# Nanobody substitutions against a Streptomyces GIY-YIG nuclease family protein

The target is a GIY-YIG nuclease family protein from Streptomyces.

Target sequence: MRTYVIGIEGSSLVKIGQTSVEPRERRGALQTGLPFELTLLWSVLGDYEAQLHERFAEYRVRGEWFDLSPLGDPLQVIQDAVKRLVVQSAIR

Starting nanobody (the binder), numbered sequentially along the chain: QVQLVESGGGLVQPRGSLRLSCAASGFISSLDFLSWYRQAPGKEREMVSTIGFIGSFTNYSDSVKGRFTISRDNAKNTVYLHMNSLKPEDTAVYYCNAFGESESPWGQGTQVTVSS

Predicted structure:
């Protein structure tokens, strides 16, 4: 299971999801239904979707799409959040 | 399930205006984007405009930029395509299509005819 982050060219919107297939294949499946380009920004081993959705709930736009730009660079913000979740998991 | 119903098509003179509506019903919380497409006789379907359901995301094809505006009324679960400065080449059946994780429904289409 992997956690992935997908962006839209020219937009601050990001989709935070999870997948059991390769993240590039997941992006491809989503791309077939949309007339604008999706970009796979990042993926990581592990399922952090629920925790990330909860942490960023006040920045949710709709469904699994978020606008994290108030927090800084969205990719860095998400990567830092996952790092903290990994550390918290190790302490238990 | 989500159903989409287009309306507002008709016959209009060149340089005229029309507003198309796409009303959504059912489990609409599963939808992320809505797009307008059009298809003229003998031509391939082409994208016209897309709107996100929340926020300010909009996108337009080059052929309609500056003439068409997409908007939504969340209270009515309806997306509008405001078409201005219409040209004979805008004549087509206009379809709305929504995108979500589990389904991508299409409307039945509405005919727009711009007289030459």
């Amino acid at each position: 299971m992997r956690t992935y982050v997908i962006g839209i060219e020219g937009s601050s919107l990001v989709k935070i999801g999870q997948t059991s297939v390769e993240p590039r294949e997941r992006r491809g499946a989503l791309q077939t239904g949309l007339p604008f380009e999706l970009t796979l920004l990042w993926s990581v081993l592990g399922d952090y979707e629920a925790q990330l959705h909860e942490r960023f709930a006040e920045y949710r736009v709709r469904g699994e799409w978020f606008d994290l730009s108030p927090l800084g660079d969205p990719l860095q913000v998400i990567q830092d959040a996952v790092k903290r979740l990994v550390v918290q998991s190790a302490i238990r | 399930q989500v159903q989409l119903v287009e309306s507002g098509g008709g016959l209009v003179q060149p340089r005229g205006s029309l507003r198309l509506s796409c009303a959504a019903s059912g489990f609409i919380s599963s939808l992320d984007f809505l797009s307008w497409y059009r298809q003229a006789p003998g031509k391939e379907r082409e994208m016209v405009s897309t709107i996100g359901f929340i926020g300010s995301f909009t996108n337009y094809s080059d052929s309609v930029k500056g003439r068409f505006t997409i908007s939504r009324d969340n209270a009515k679960n309806t997306v509008y395509l405001h078409m201005n400065s219409l040209k004979p080449e805008d004549t087509a059946v206009y379809y709305c299509n929504a995108f979500g994780e589990s389904e991508s429904p299409w409307g039945q289409g509405t005919q727009v005819t711009v007289s030459s």

All structures and binding outcomes here are computational predictions, and none was measured.

## F33M

With F33M, the binder's predicted association with the target deteriorated sharply from that of the starting design, our first reference. In CDR1, F33 had rested against a hydrophobic cluster formed by target I8, L34, F36 and W65. The mutant could not be placed on the target with confidence. Methionine is also hydrophobic, but its flexible chain probably made a poor substitute for a flat ring beside the target's aromatic residues.

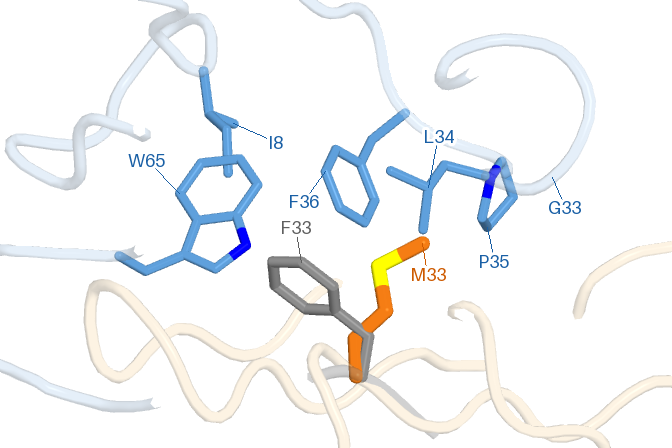
F33M laid onto the earlier pose near target I8, L34, F36 and W65, with the old side chain gray, the new one orange and target residues blue. Here and below, any dashes link polar atoms that lie close in one sampled model; the text goes by what most predictions agree on, which may be fewer bonds.

## L31K

For the L31K mutant, the computed result was a large loss of binding relative to the reference. Binder L31, also in CDR1, had made a backbone hydrogen bond to target R62, and no reliable pose emerged with lysine. Lysine has the same backbone groups, so that bond alone does not explain the loss. A positive charge near the target's arginine may have been unfavorable.

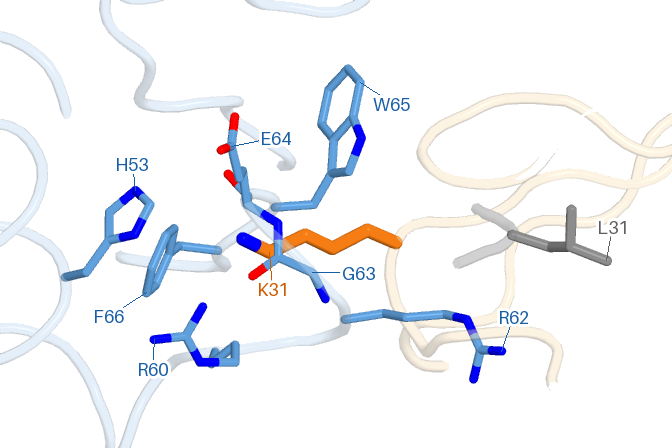
L31K laid onto the earlier pose, with target R60, R62, E64 and W65 among the residues drawn.

## F57I

The predicted consequence of F57I was greatly weakened binding. The ring of F57, in CDR2, had lain against target I8 and F36, whereas the isoleucine mutant had no dependable bound structure. Isoleucine is smaller and branches close to the backbone, so it may have been unable to cover the same surface.

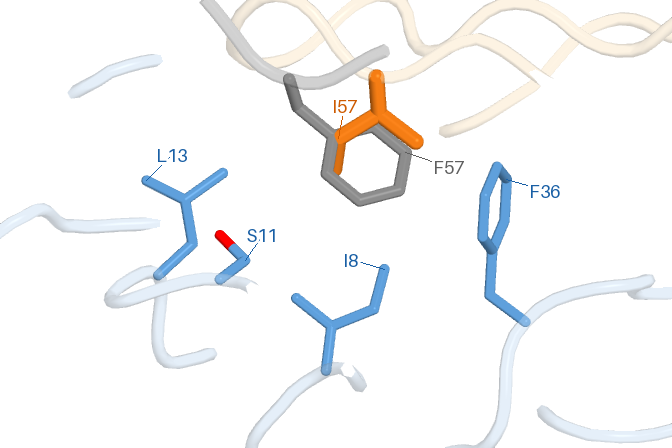
F57I beside target I8, S11, L13 and F36.

## G52M

With G52M, modelled association improved. Glycine at this CDR2 position had made no consistent contact, but methionine reached target L13, V61, R62 and W65. Nearby, binder F57 gained contact with target S11, while binder I54 lost its contact with target V61.

Glycine has no side chain and can leave room unused at an interface. A long, adaptable hydrophobic group plausibly filled that room here. The G52M mutant became the reference.

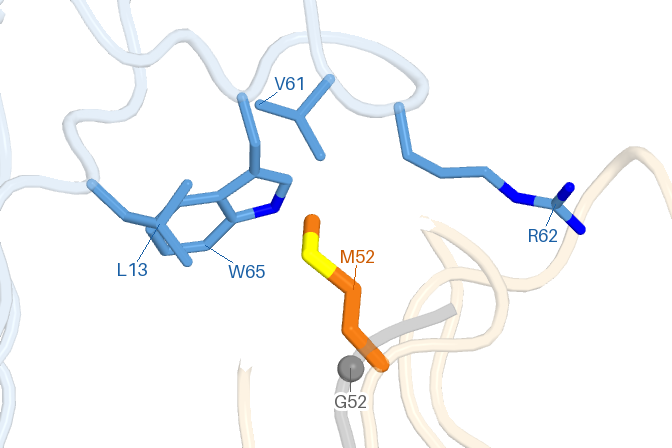
G52M among target L13, V61, R62 and W65.

## D32P

The D32P mutant was predicted to bind far less well than the reference. In CDR1, D32 had sat against target R62 and W65 and formed a hydrogen bond to W65. With proline, the binding pose was uncertain. Proline removes the carboxylate and the backbone NH and restricts the shape of the loop, and any of these changes could have disturbed the fit.

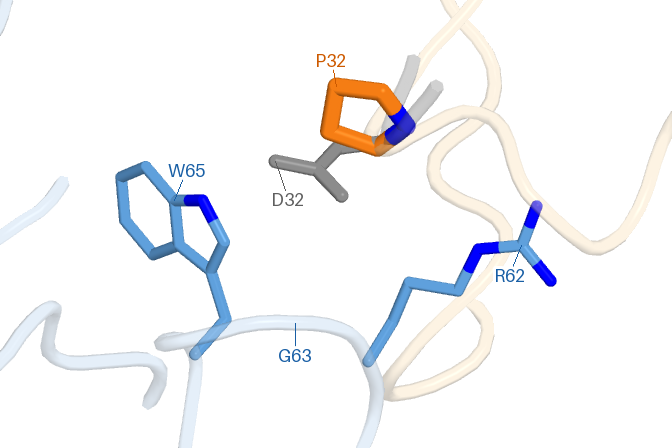
D32P laid onto the earlier pose beside target R62, G63 and W65.

## T50L+F53Y

The computed effect of T50L+F53Y was a steep drop in binding. Both positions lie in CDR2, where T50 had contacted target F36 and F53 had leaned on target R62. The mutant yielded no trustworthy pose. Leucine might have crowded the space beside F36, or the tyrosine hydroxyl might have fitted poorly, but the two substitutions were not tested separately.

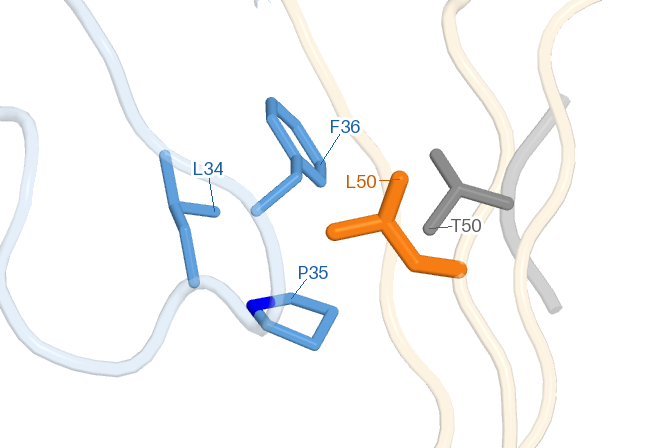
The T50L substitution near target L34, P35 and F36.

## F57Y

With F57Y, predicted association became much weaker. In the current reference, binder F57 touched target I8, S11, L13 and F36, and tyrosine left the complex without a well-defined pose. Because the ring was retained, aromatic character alone was evidently not enough. The extra hydroxyl may have lacked room, or a hydrogen-bonding partner, in this mostly nonpolar patch.

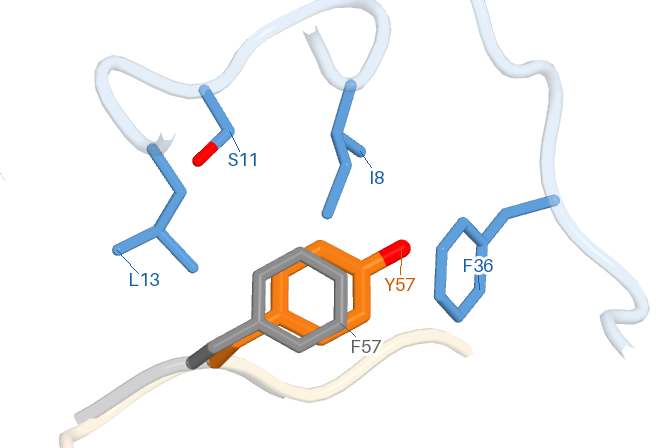
F57Y beside target I8, S11, L13 and F36.

## F57V

For F57V, the modelled result was a major loss of binding against the reference. No convincing pose was found to replace the one in which binder F57 met target I8, S11, L13 and F36. Valine is even shorter than isoleucine and probably could not span those residues.

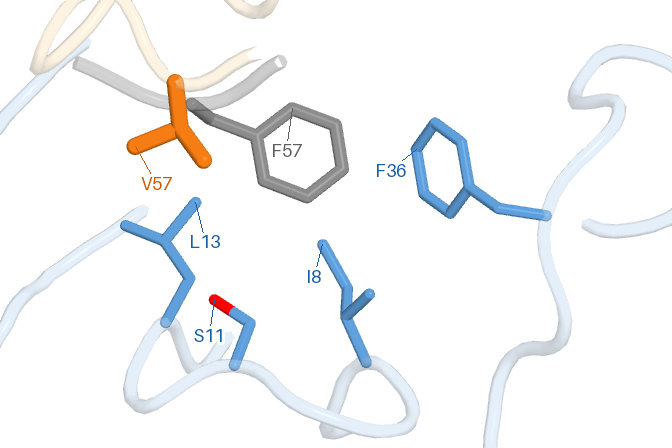
F57V laid onto the earlier pose near target I8, S11, L13 and F36.

## F57I again

The expected consequence of F57I, this time alongside M52, was severely weakened binding. Once more the mutant lacked a reliable pose, so the added packing from binder M52 did not make up for losing the ring against target I8, S11, L13 and F36. Together, the substitutions at binder position 57 suggested a site that needs phenylalanine's size, flat shape and nonpolar edge.

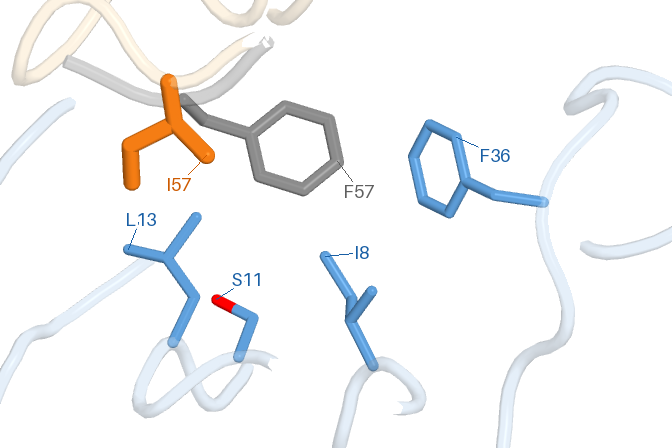
F57I laid onto the earlier pose, with target I8, S11, L13 and F36 drawn.

## S29T

With S29T, computed association held about steady. This CDR1 residue only grazed target R62, whether it was serine or threonine. The added methyl group apparently had little to gain or disturb at the edge of the interface, and the reference kept S29.

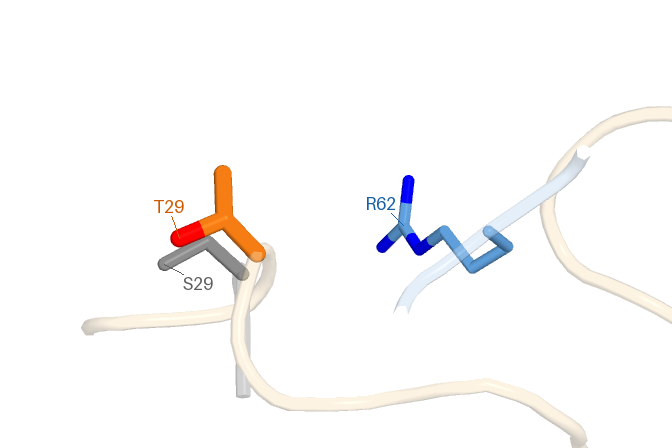
S29T near target R62.

## F53E+F99W

For the F53E+F99W mutant, the prediction was a gain in binding over the reference. In CDR2, F53 had simply rested on target R62, while E53 formed a salt bridge with it and contacted target V61. In CDR3, W99 kept phenylalanine's contacts with target L30, G33 and L34 and added a hydrogen bond to the backbone of target T32. Tryptophan's ring NH allows it to donate such a bond while still offering a broad face for packing.

The surroundings shifted too. Binder S56 met target V61, and binder R72 came against target R62, bringing like charges close. Binder I28 and L31 lost their backbone hydrogen bonds to that arginine, and binder I54 lost contact with it. Either substitution could have driven the net gain, and both were carried into the new reference.

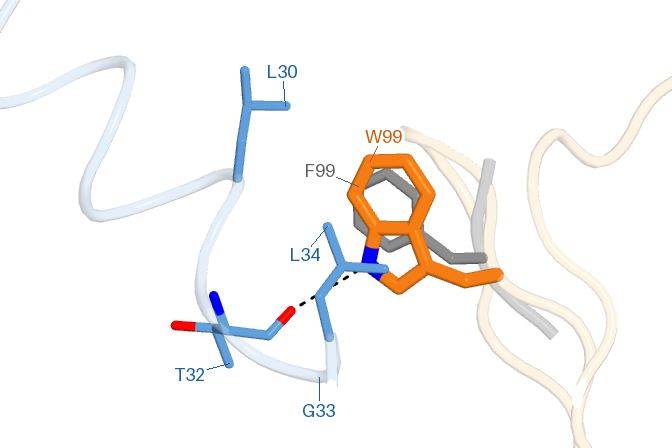
The F99W substitution beside target L30, T32, G33 and L34.

## S104N

The modelled consequence of S104N was strengthened binding. Serine at this CDR3 position had no persistent contact with the target, and asparagine only brushed target G33. So light a contact does not really explain the improvement. N104 joined the reference.

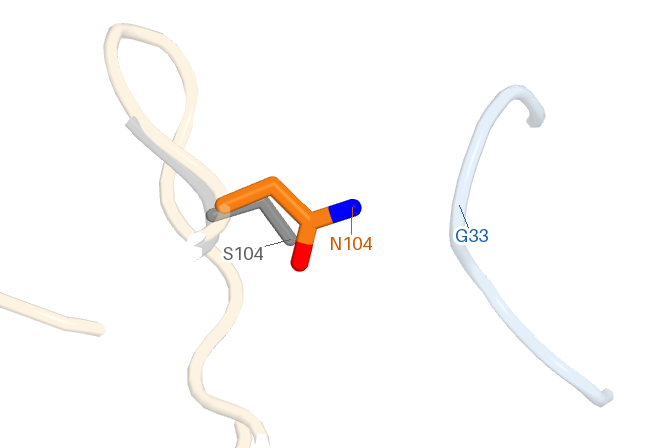
S104N near target G33.

## N104D

With N104D, predicted association deteriorated greatly. Aspartate skimmed target G33 much as asparagine had, but binder W99 lost its hydrogen bond to the backbone of target T32. Binder S56 also lost contact with target V61. On the other hand, binder I28 and L31 regained their backbone bonds to target R62, and the close pairing of its charge with binder R72 disappeared.

Asparagine and aspartate are nearly the same size, which pointed to charge or hydrogen bonding as the cause. A carboxylate may have been poorly suited to a spot near the target's backbone carbonyls.

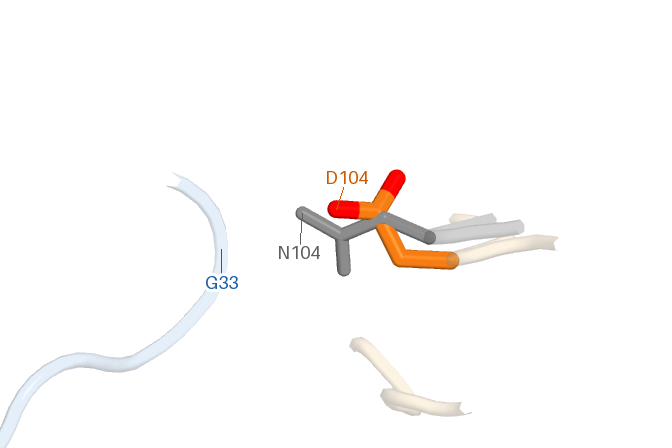
N104D near target G33.

## L31I+E101D

The L31I+E101D mutant was computed to bind much more weakly than the reference. In CDR3, E101 had lain against target K15 and L30 and formed salt bridges with target K15 and R26. D101 kept the K15 bridge but lost the R26 bridge and the packing, while remaining near the negative charge of target E64.

In CDR1, I31 made a backbone hydrogen bond to target R62, which L31 had only grazed in this reference. Binder I28 and E53 also gained interactions with that arginine, but binder F33, M52 and S56 lost contact with target I8, R62 and V61, respectively. Aspartate's shorter reach was a plausible cause of the decline, though a contribution from L31I could not be excluded.

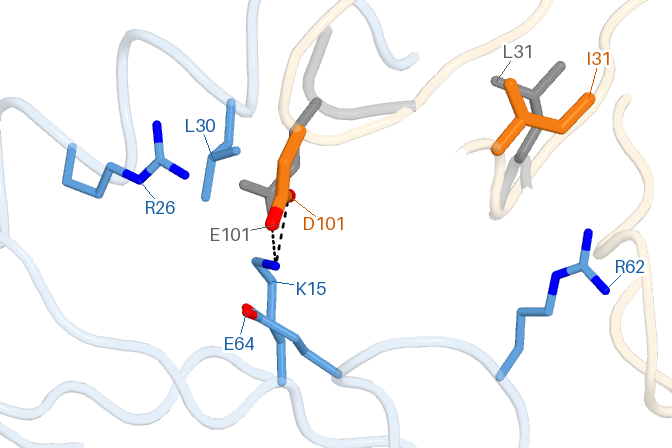
L31I+E101D with target K15, R26, L30, R62 and E64.

## E53L

The predicted outcome of E53L was much weaker binding. Leucine in this CDR2 position rested on target R62 but gave up glutamate's salt bridge to it and the contact with target V61. Binder I54 returned to target R62, and the backbone bonds from binder I28 and L31 reappeared.

Meanwhile, binder F33 lost target I8, binder M52 lost target R62, and binder S56 lost target V61. In this setting, the recovered contacts apparently did not offset the missing salt bridge and looser packing.

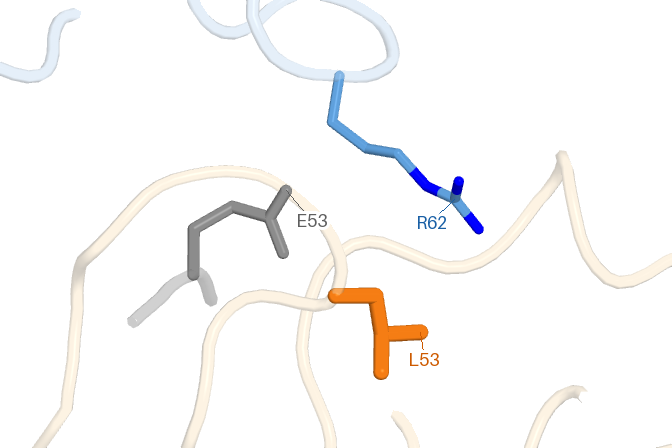
E53L beside target R62, with the old binder laid onto the new pose.

## E53L+I54G

With E53L+I54G, modelled association improved on the reference. L53 again gave up the salt bridge, but now both packed against target R62 and made a backbone hydrogen bond to it. Its CDR2 neighbor I54 had had no stable contact in the reference, and G54 lightly touched target V61 and R62.

Binder I28 and L31 recovered their backbone bonds to target R62, and binder D32 settled against it. Binder R72 no longer held its charge close to that arginine, while binder S56 lost target V61. The F33 and M52 contacts lost with E53L alone were preserved.

Since E53L alone had fared so badly, I54G made the difference in the presence of leucine. Glycine may have relieved crowding or let the loop adopt a backbone shape better suited to target R62. I54G was not tested by itself. Both substitutions were kept.

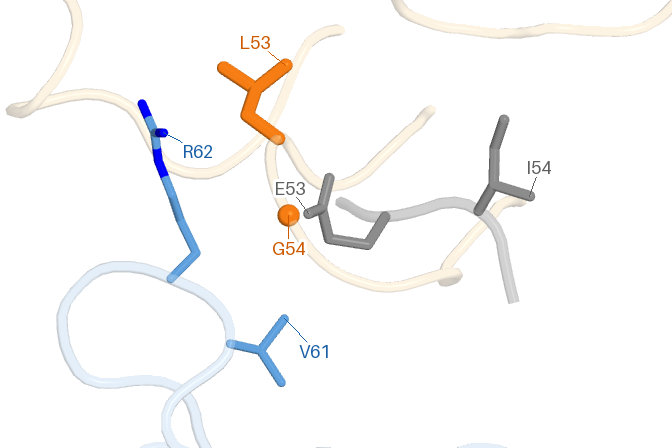
E53L+I54G beside target V61 and R62, with the old binder laid onto the new pose.

## What the target wants from a binder

The best design carried G52M+F53L+I54G+F99W+S104N relative to the start. It had a confidently modelled interface and was predicted to bind far better than the starting nanobody.

Final sequence: QVQLVESGGGLVQPRGSLRLSCAASGFISSLDFLSWYRQAPGKEREMVSTIMLGGSFTNYSDSVKGRFTISRDNAKNTVYLHMNSLKPEDTAVYYCNAWGESENPWGQGTQVTVSS

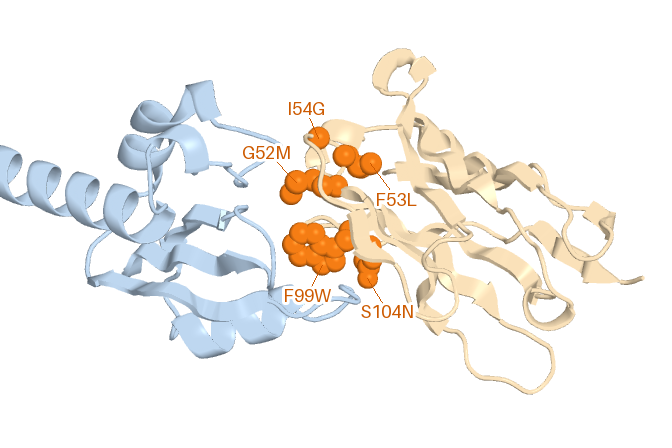
The final complex, with the target pale blue, the binder pale orange and side chains that differ from the start shown as orange spheres.

The predictions favored phenylalanine at binder positions 33 and 57, covering the target's hydrophobic surface around I8 and F36. Binder T50 and framework residue M47 bordered this patch at target F36 and P35. At binder position 52, a long hydrophobic side chain reaching target L13, V61 and W65 did better than glycine.

Target R62 was best accommodated by backbone hydrogen bonds from binder I28, L31 and L53, with binder D32 alongside, bonded to target W65. Leucine at binder position 53 was favored when followed by glycine, whereas glutamate did much better than leucine next to I54.

In CDR3, the favored combination was tryptophan at 99, packing on target L30, G33 and L34 and bonding to the backbone of target L30 and T32, glutamate at 101, reaching target K15 and R26, and neutral asparagine at 104.

The predictions argued against methionine at binder position 33, smaller aliphatic residues or tyrosine at 57, lysine at 31, proline at 32 and aspartate at 104. They also disfavored T50L+F53Y and L31I+E101D, though only as pairs.